A tryptophan sits on a helix of this target, a bacterial VapC family toxin from a type II toxin-antitoxin system, with a glutamate about one turn away. The binder facing it is a nanobody. All structures and outcomes here are model predictions, and experiments might tell a different story.

Target sequence: MLDTHVWFWYLVGSDRLPPGLRDAIDDALGELWLSPISVWELCMLDERGRVRLEPDRRSWVEEALGRLPLEEASLNREVALVSSEVELAQRDPADRFLAATALVFGLTLLTVDERLTNAPGIPTRSS

Starting nanobody: QVQLVESGGGLVQPGRSLRLSCAASGYTISNNNVAWYRQAPGKQRELVASILGSSSTFYADSVKGRFTISRDNGKNTVYLQMNSLKPEDTAVYYCNVLFKNYWGQGTQVTVSS

Modelled complex:
């Protein structure tokens, strides 16, 4: 499962993506997952001016999803319940939902966020 | 055999414009993901702009509002229009087809008064 920044960095060719994670994504094509929370987070980054999605965020996201096949890790009732139980250093709702989604779906979360990689019991890969 | 050739670099004064071209041979880059990178002497290579498929683009903060990435239907070419150039834009500029790790020689851009 890709976190929001790992997904975005892979798509645009950013050198912020560690080479080990790029290789992991390349090796797992057809087995990649994305939460709807990551789509929402990217839209918020664009709204706040932290990224620039042209011509518009809907068209950009639709093209991006067509270019990299991803399974949807749905926001369901179990993800919502588990998100209240995860132990994270910060109370960022998006991080809680991403962590909960990885647990419920039995996925490894590809992330460079130390708040997630240091969280107990969350299966993560950062390189 | 895939070959990418960057062109359009040069020496210009601050505030001027250049248009870089990335022409491909042996491979059709229309509808592919293409990125422009730059590397200044003694610095790490950095992403400048990306185009995903036909029209979805991304820009680094340092060039946002000044640079425009585009593609030409039928010419197998991707462009980088660089407006309001600054001395900090001085670098060798490379294009790359994402998920295909081919690099050309690059094209030098020098912005100096």
């Amino acid at each position: 499962m890709l976190d929001t920044h790992v997904w975005f960095w892979y798509l645009v060719g950013s050198d912020r993506l560690p080479p080990g994670l790029r290789d992991a994504i390349d090796d797992a094509l057809g087995e990649l997952w994305l939460s709807p929370i990551s789509v929402w987070e990217l839209c918020m980054l664009d709204e706040r001016g932290r990224v620039r999605l042209e011509p518009d965020r809907r068209s950009w996201v639709e093209e991006a999803l067509g270019r990299l096949p991803l399974e949807e890790a749905s926001l369901n009732r179990e993800v919502a319940l588990v998100s209240s139980e995860v132990e994270l250093a910060q109370r960022d709702p998006a991080d809680r939902f991403l962590a909960a989604t990885a647990l419920v779906f039995g996925l490894t979360l590809l992330t460079v966020d130390e708040r997630l990689t240091n969280a107990p019991g969350i299966p993560t890969r950062s390189s | 055999q895939v070959q990418l050739v960057e062109s359009g670099g040069g020496l210009v004064q601050p505030g001027r414009s250049l248009r870089l071209s990335c022409a491909a041979s042996g491979y059709t880059i229309s509808n592919n993901n293409v990125a422009w990178y730059r590397q200044a002497p003694g610095k790490q290579r950095e992403l400048v702009a990306s185009i995903l498929g036909s029209s979805s683009t991304f820009y680094a903060d340092s060039v946002k509002g000044r640079f425009t990435i585009s593609r030409d239907n039928g010419k197998n070419t991707v462009y980088l229009q660089m407006n309001s150039l600054k001395p900090e834009d001085t670098a060798v500029y490379y294009c790359n087809v994402l998920f295909k790790n081919y690099w050309g020689q690059g094209t030098q851009v020098t912005v100096s008064s």

Numbering runs sequentially along each chain, without an antibody scheme, and mutations always refer to the nanobody. At the start, its CDR2 lies against that tryptophan, target W60, and hydrogen-bonds to target E54 and E63. CDR3 and the framework gather around target Y10, V12 and G13, while CDR1 reaches target R67. The starting design is the first running best.

Judged against the running best, N32D/L98P confers diminished predicted binding. Binder N32 in CDR1 only grazes target R67, whereas L98 in CDR3 rests against target V12 and G13. The variant cannot be placed reliably, so its contacts are unknown and neither mutation can be singled out.

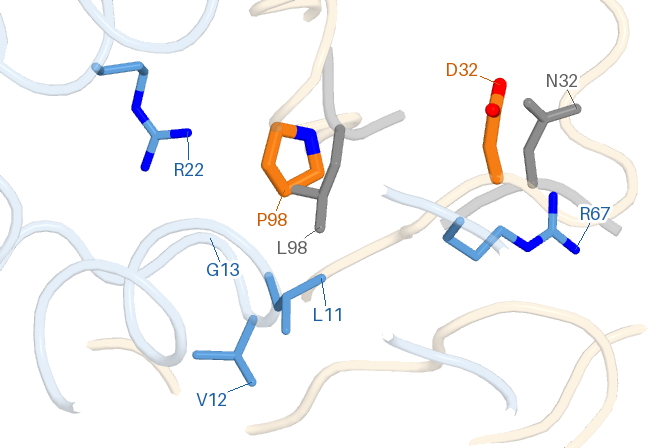
N32D/L98P near target V12, G13 and R67, with old side chains gray, new ones orange and target residues blue. The close-ups each come from a single predicted structure, whose polar contacts are dashed; the discussion ignores those that don't recur across predictions.

It seems from the model that the S56K variant binds much less strongly than the running best. Binder S56 in CDR2 touches target W60 and hydrogen-bonds to E63. Lysine might be expected to pair with that glutamate, yet no dependable pose emerges. Its long side chain probably lacks room.

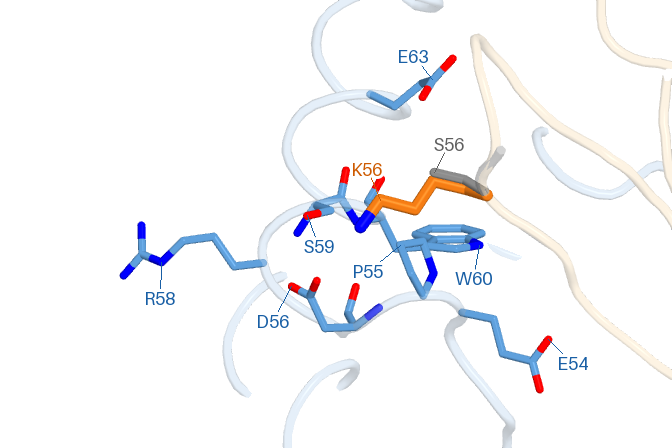
S56K laid onto the earlier design's pose, near target W60 and E63.

Note on S56A/F99L: predicted binding goes up. Binder A56 gives up serine's hydrogen bond but nestles against target W60 and E63, and L99 in CDR3 keeps phenylalanine's contact with target Y10. Binder S54 loses its backbone bond to E63. A methyl group may suit the tryptophan's flank, though either mutation could explain the gain. This becomes the running best.

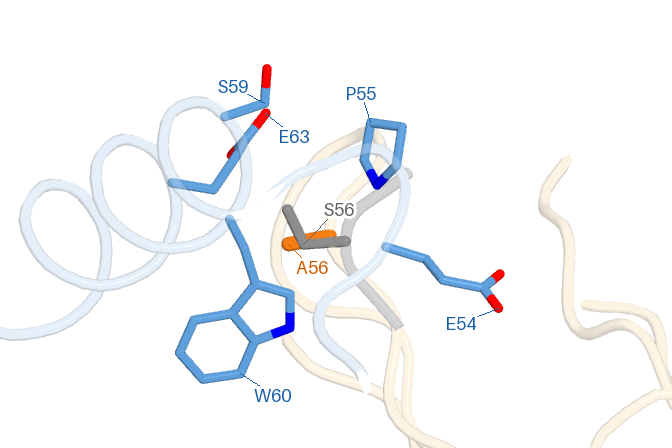
S56A beside target W60 and E63.

Against that design, N31G/S54N/F58L confers sharply diminished predicted binding. Beforehand, binder N31 bonds through its backbone to target R67, S54 bonds to target E63, and F58 covers target F8 and V12. The variant has no trustworthy pose. Losing the ring over a hydrophobic patch is one possible cause among three mutations.

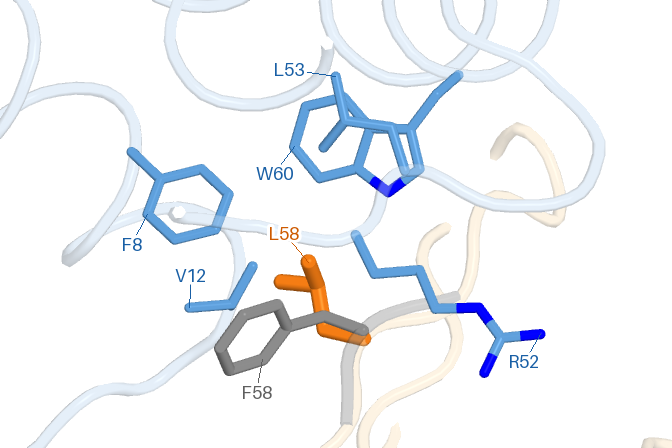
F58L laid onto the earlier design's pose, near target F8, V12 and W60.

The L98A variant seems, in the model, to bind far less strongly than the running best, and its position is uncertain. Alanine likely cannot cover target V12 and G13 as leucine does. Glycine has no side chain, so a partner must supply the bulk to meet it.

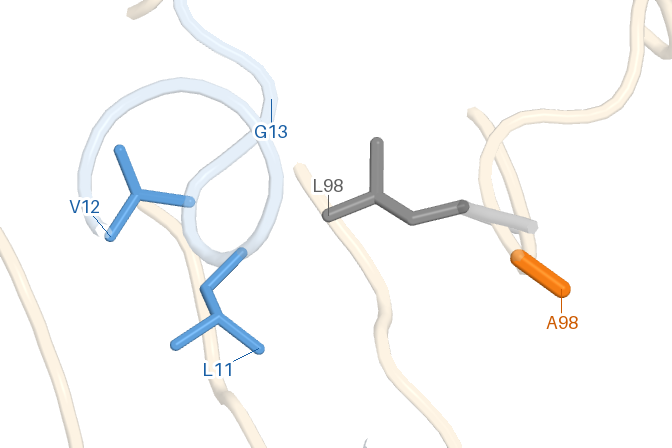
L98A laid onto the earlier design's pose, near target V12 and G13.

Note on N31Q/A56R/L99Y: predicted binding goes down steeply. The mutations affect residues facing target R67, the W60 and E63 pair, and Y10, respectively, and no reliable complex results. Arginine at binder position 56 may repeat lysine's crowding, but it is not tested alone.

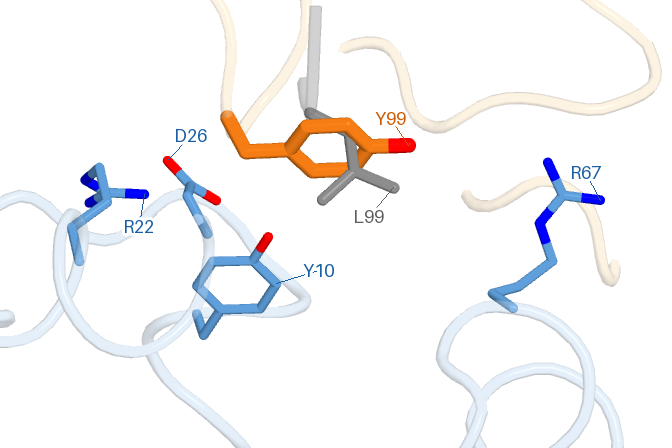
L99Y laid onto the earlier design's pose, near target Y10.

Judged against the running best, S55V/L98T/L99D confers greatly diminished predicted binding. Binder S55 only brushes target E54, P55 and E63, while the two leucines lie against target V12, G13 and Y10. Making both leucines polar plausibly spoils that hydrophobic contact, though there is no firm pose to check.

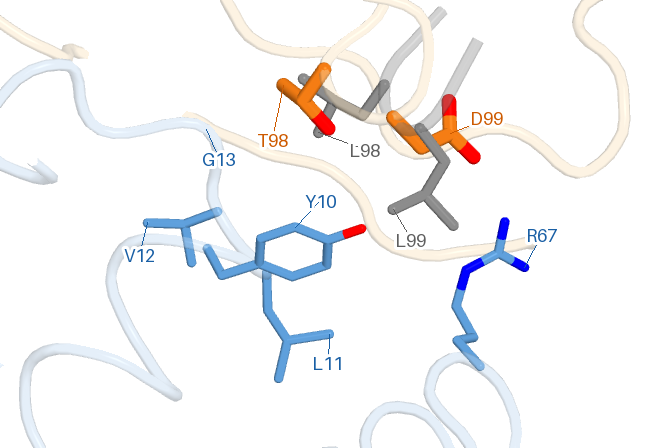
L98T/L99D near target Y10, V12 and G13.

It seems that the T57A variant binds more strongly than the running best in the prediction. Both threonine and alanine use their backbone to hydrogen-bond with target W60 and the backbone of target E54. Elsewhere, binder N33 gains a bond to the backbone of target L11, and S54 regains its backbone bond to E63. The smaller side chain may let CDR2 settle more comfortably. T57A is carried forward.

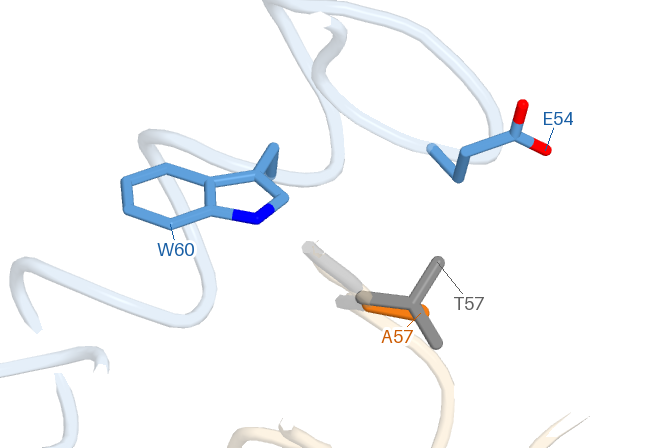
T57A beside target E54 and W60.

Note on F58Y: predicted binding stays about where it was. Tyrosine covers target F8 and V12 just as phenylalanine does, suggesting that the ring does the work and the hydroxyl is merely tolerated. The running best keeps F58.

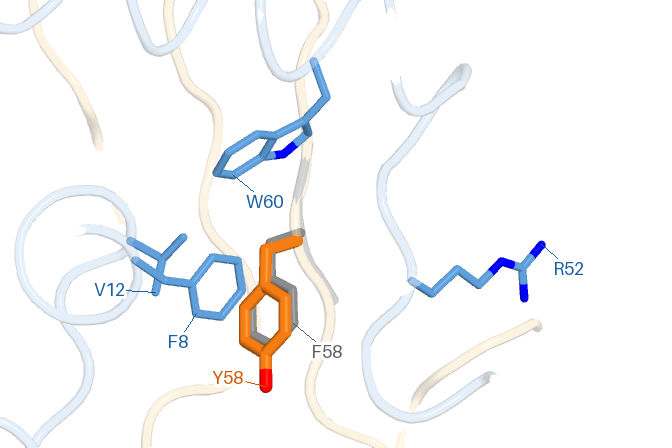
F58Y near target F8, V12 and W60.

Made alone, L98P confers much weaker predicted binding than the running best. Proline still touches target G13 but misses V12, and binder S54 loses its bonds to target E63. New contacts from binder F58 to target V51 and from Y59 to target R52 do not compensate. Proline's short reach and rigid backbone may both contribute.

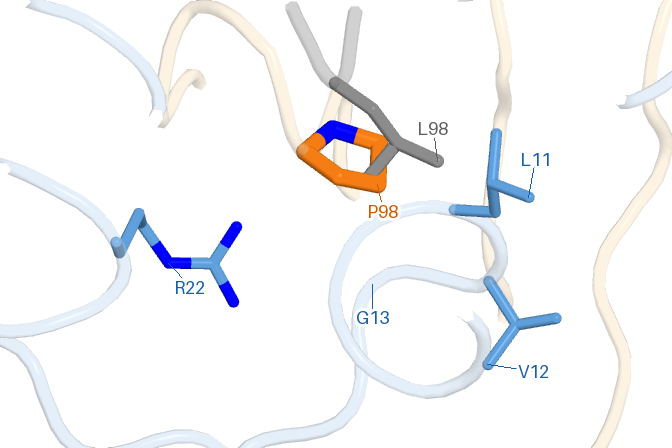
L98P near target V12 and G13.

The A57T/L98P/L99F variant appears to bind far less strongly than the running best, as modelled. It restores two starting residues, facing target E54, W60 and Y10, and again replaces the leucine over target V12 and G13. No credible pose is found, but the drop fits the earlier results for proline and for position 57.

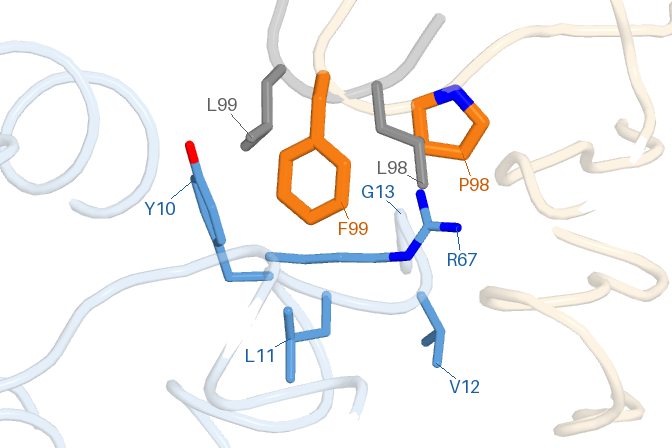
L98P/L99F near target Y10, V12 and G13.

Note on N32D/N33T: predicted binding holds roughly steady. Binder D32 skims target R67, where N32 had no lasting contact. T33 hydrogen-bonds to R67 instead of the backbone of target L11, and binder L52 also meets R67. These gains may offset S54 losing its bonds to target E63 and L98 slipping off target V12. Losing that valine contact is thus not always costly by itself. Neither mutation is kept.

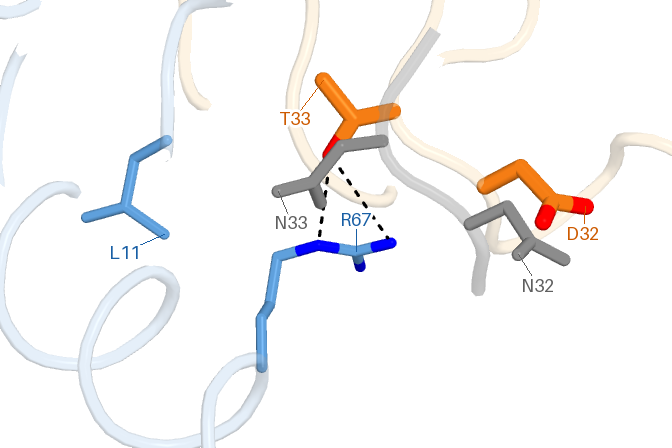
N32D/N33T near target L11 and R67.

Judged against the running best, S54G/F58Y/L99Y confers improved predicted binding. Binder G54 loses serine's side-chain bond to target E63 but keeps the backbone one, and the backbones of S55 and A56 now join in. Binder L52 trades contact with target L11 for E63. Y58 still covers target F8 and V12, while Y99 lies against target Y10 and adds a bond to the L11 backbone.

Glycine's flexibility may help the loop cradle the glutamate. Since F58Y was neutral alone, the other two mutations are the likelier contributors, but they cannot be separated. All three enter the running best.

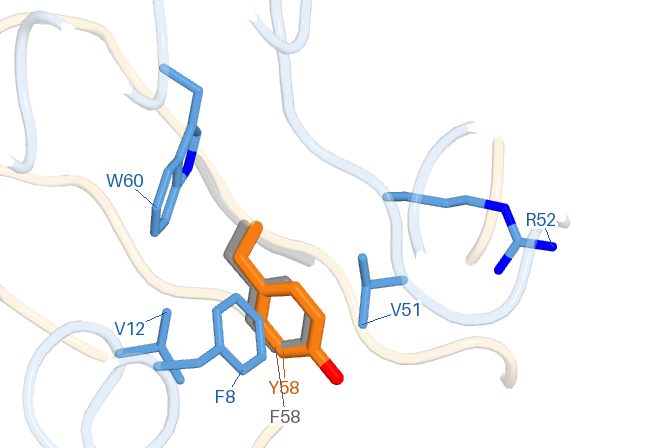
F58Y near target F8, V12 and R52.

In this new background, the L98P variant seems to bind less strongly than the running best, according to the model. Proline again keeps target G13 and loses V12. Binder L52 moves from target E63 to R67, and Y59 meets target R52, hinting at a shifted fit. Leucine stays.

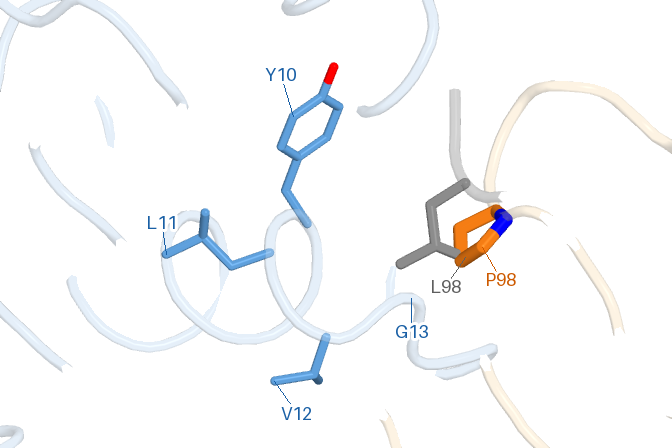
L98P near target Y10, V12 and G13.

Note on N33T: predicted binding stays essentially put. Binder position 33 exchanges its bond to the backbone of target L11 for one to R67, apparently an even trade. Added contacts from binder L52 to target R67 and from K64 to the backbone of target G49 bring no clear benefit, and N33 remains.

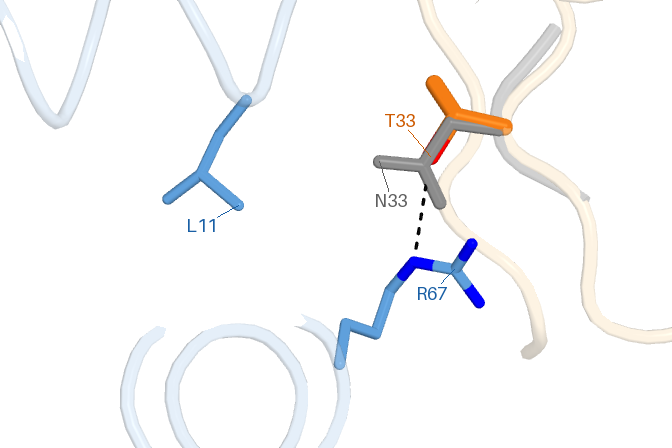
N33T near target L11 and R67.

Finally, N32D confers no appreciable change in predicted binding against the running best. Asparagine makes no steady contact, and aspartate only grazes target R67, probably too loosely for the opposite charges to help. It is not kept.

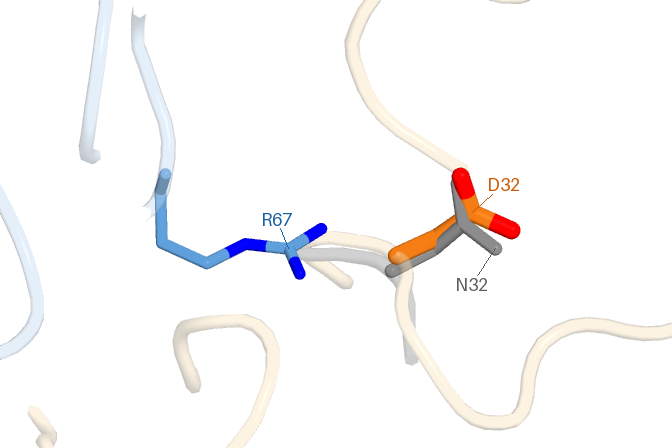
N32D near target R67.

The best design overall carries S54G/S56A/T57A/F58Y/F99Y relative to the start. Its predicted binding is far better, and its modelled interface is moderately confident.

Final nanobody: QVQLVESGGGLVQPGRSLRLSCAASGYTISNNNVAWYRQAPGKQRELVASILGGSAAYYADSVKGRFTISRDNGKNTVYLQMNSLKPEDTAVYYCNVLYKNYWGQGTQVTVSS

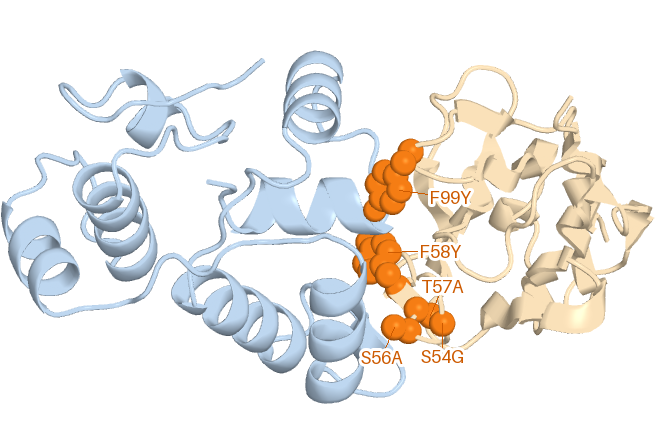
The whole final complex, with the target pale blue, the binder pale orange and side chains that differ from the start as orange spheres.

The predictions favor a binder that covers the target's hydrophobic patch around V12. That means leucine at binder position 98 over V12 and G13, an aromatic ring at 58 over F8 and V12, and a bulky residue at 99 against Y10, where tyrosine can also bond to the L11 backbone. Binder Y37, L47 and S50 surround the same patch and R45 forms a salt bridge with target D15, though none of these was varied.

Around target W60, E63 and E54, the predictions favor a compact CDR2 that bonds through its backbone, with glycine at 54 and alanines at 56 and 57. Only the alanine at 57 is shown to help on its own. Adding CDR1 contacts to target R67 offers little. Avoid long, positively charged side chains at binder position 56, alanine or proline at 98, and probably the replacement of both 98 and 99 with small polar residues.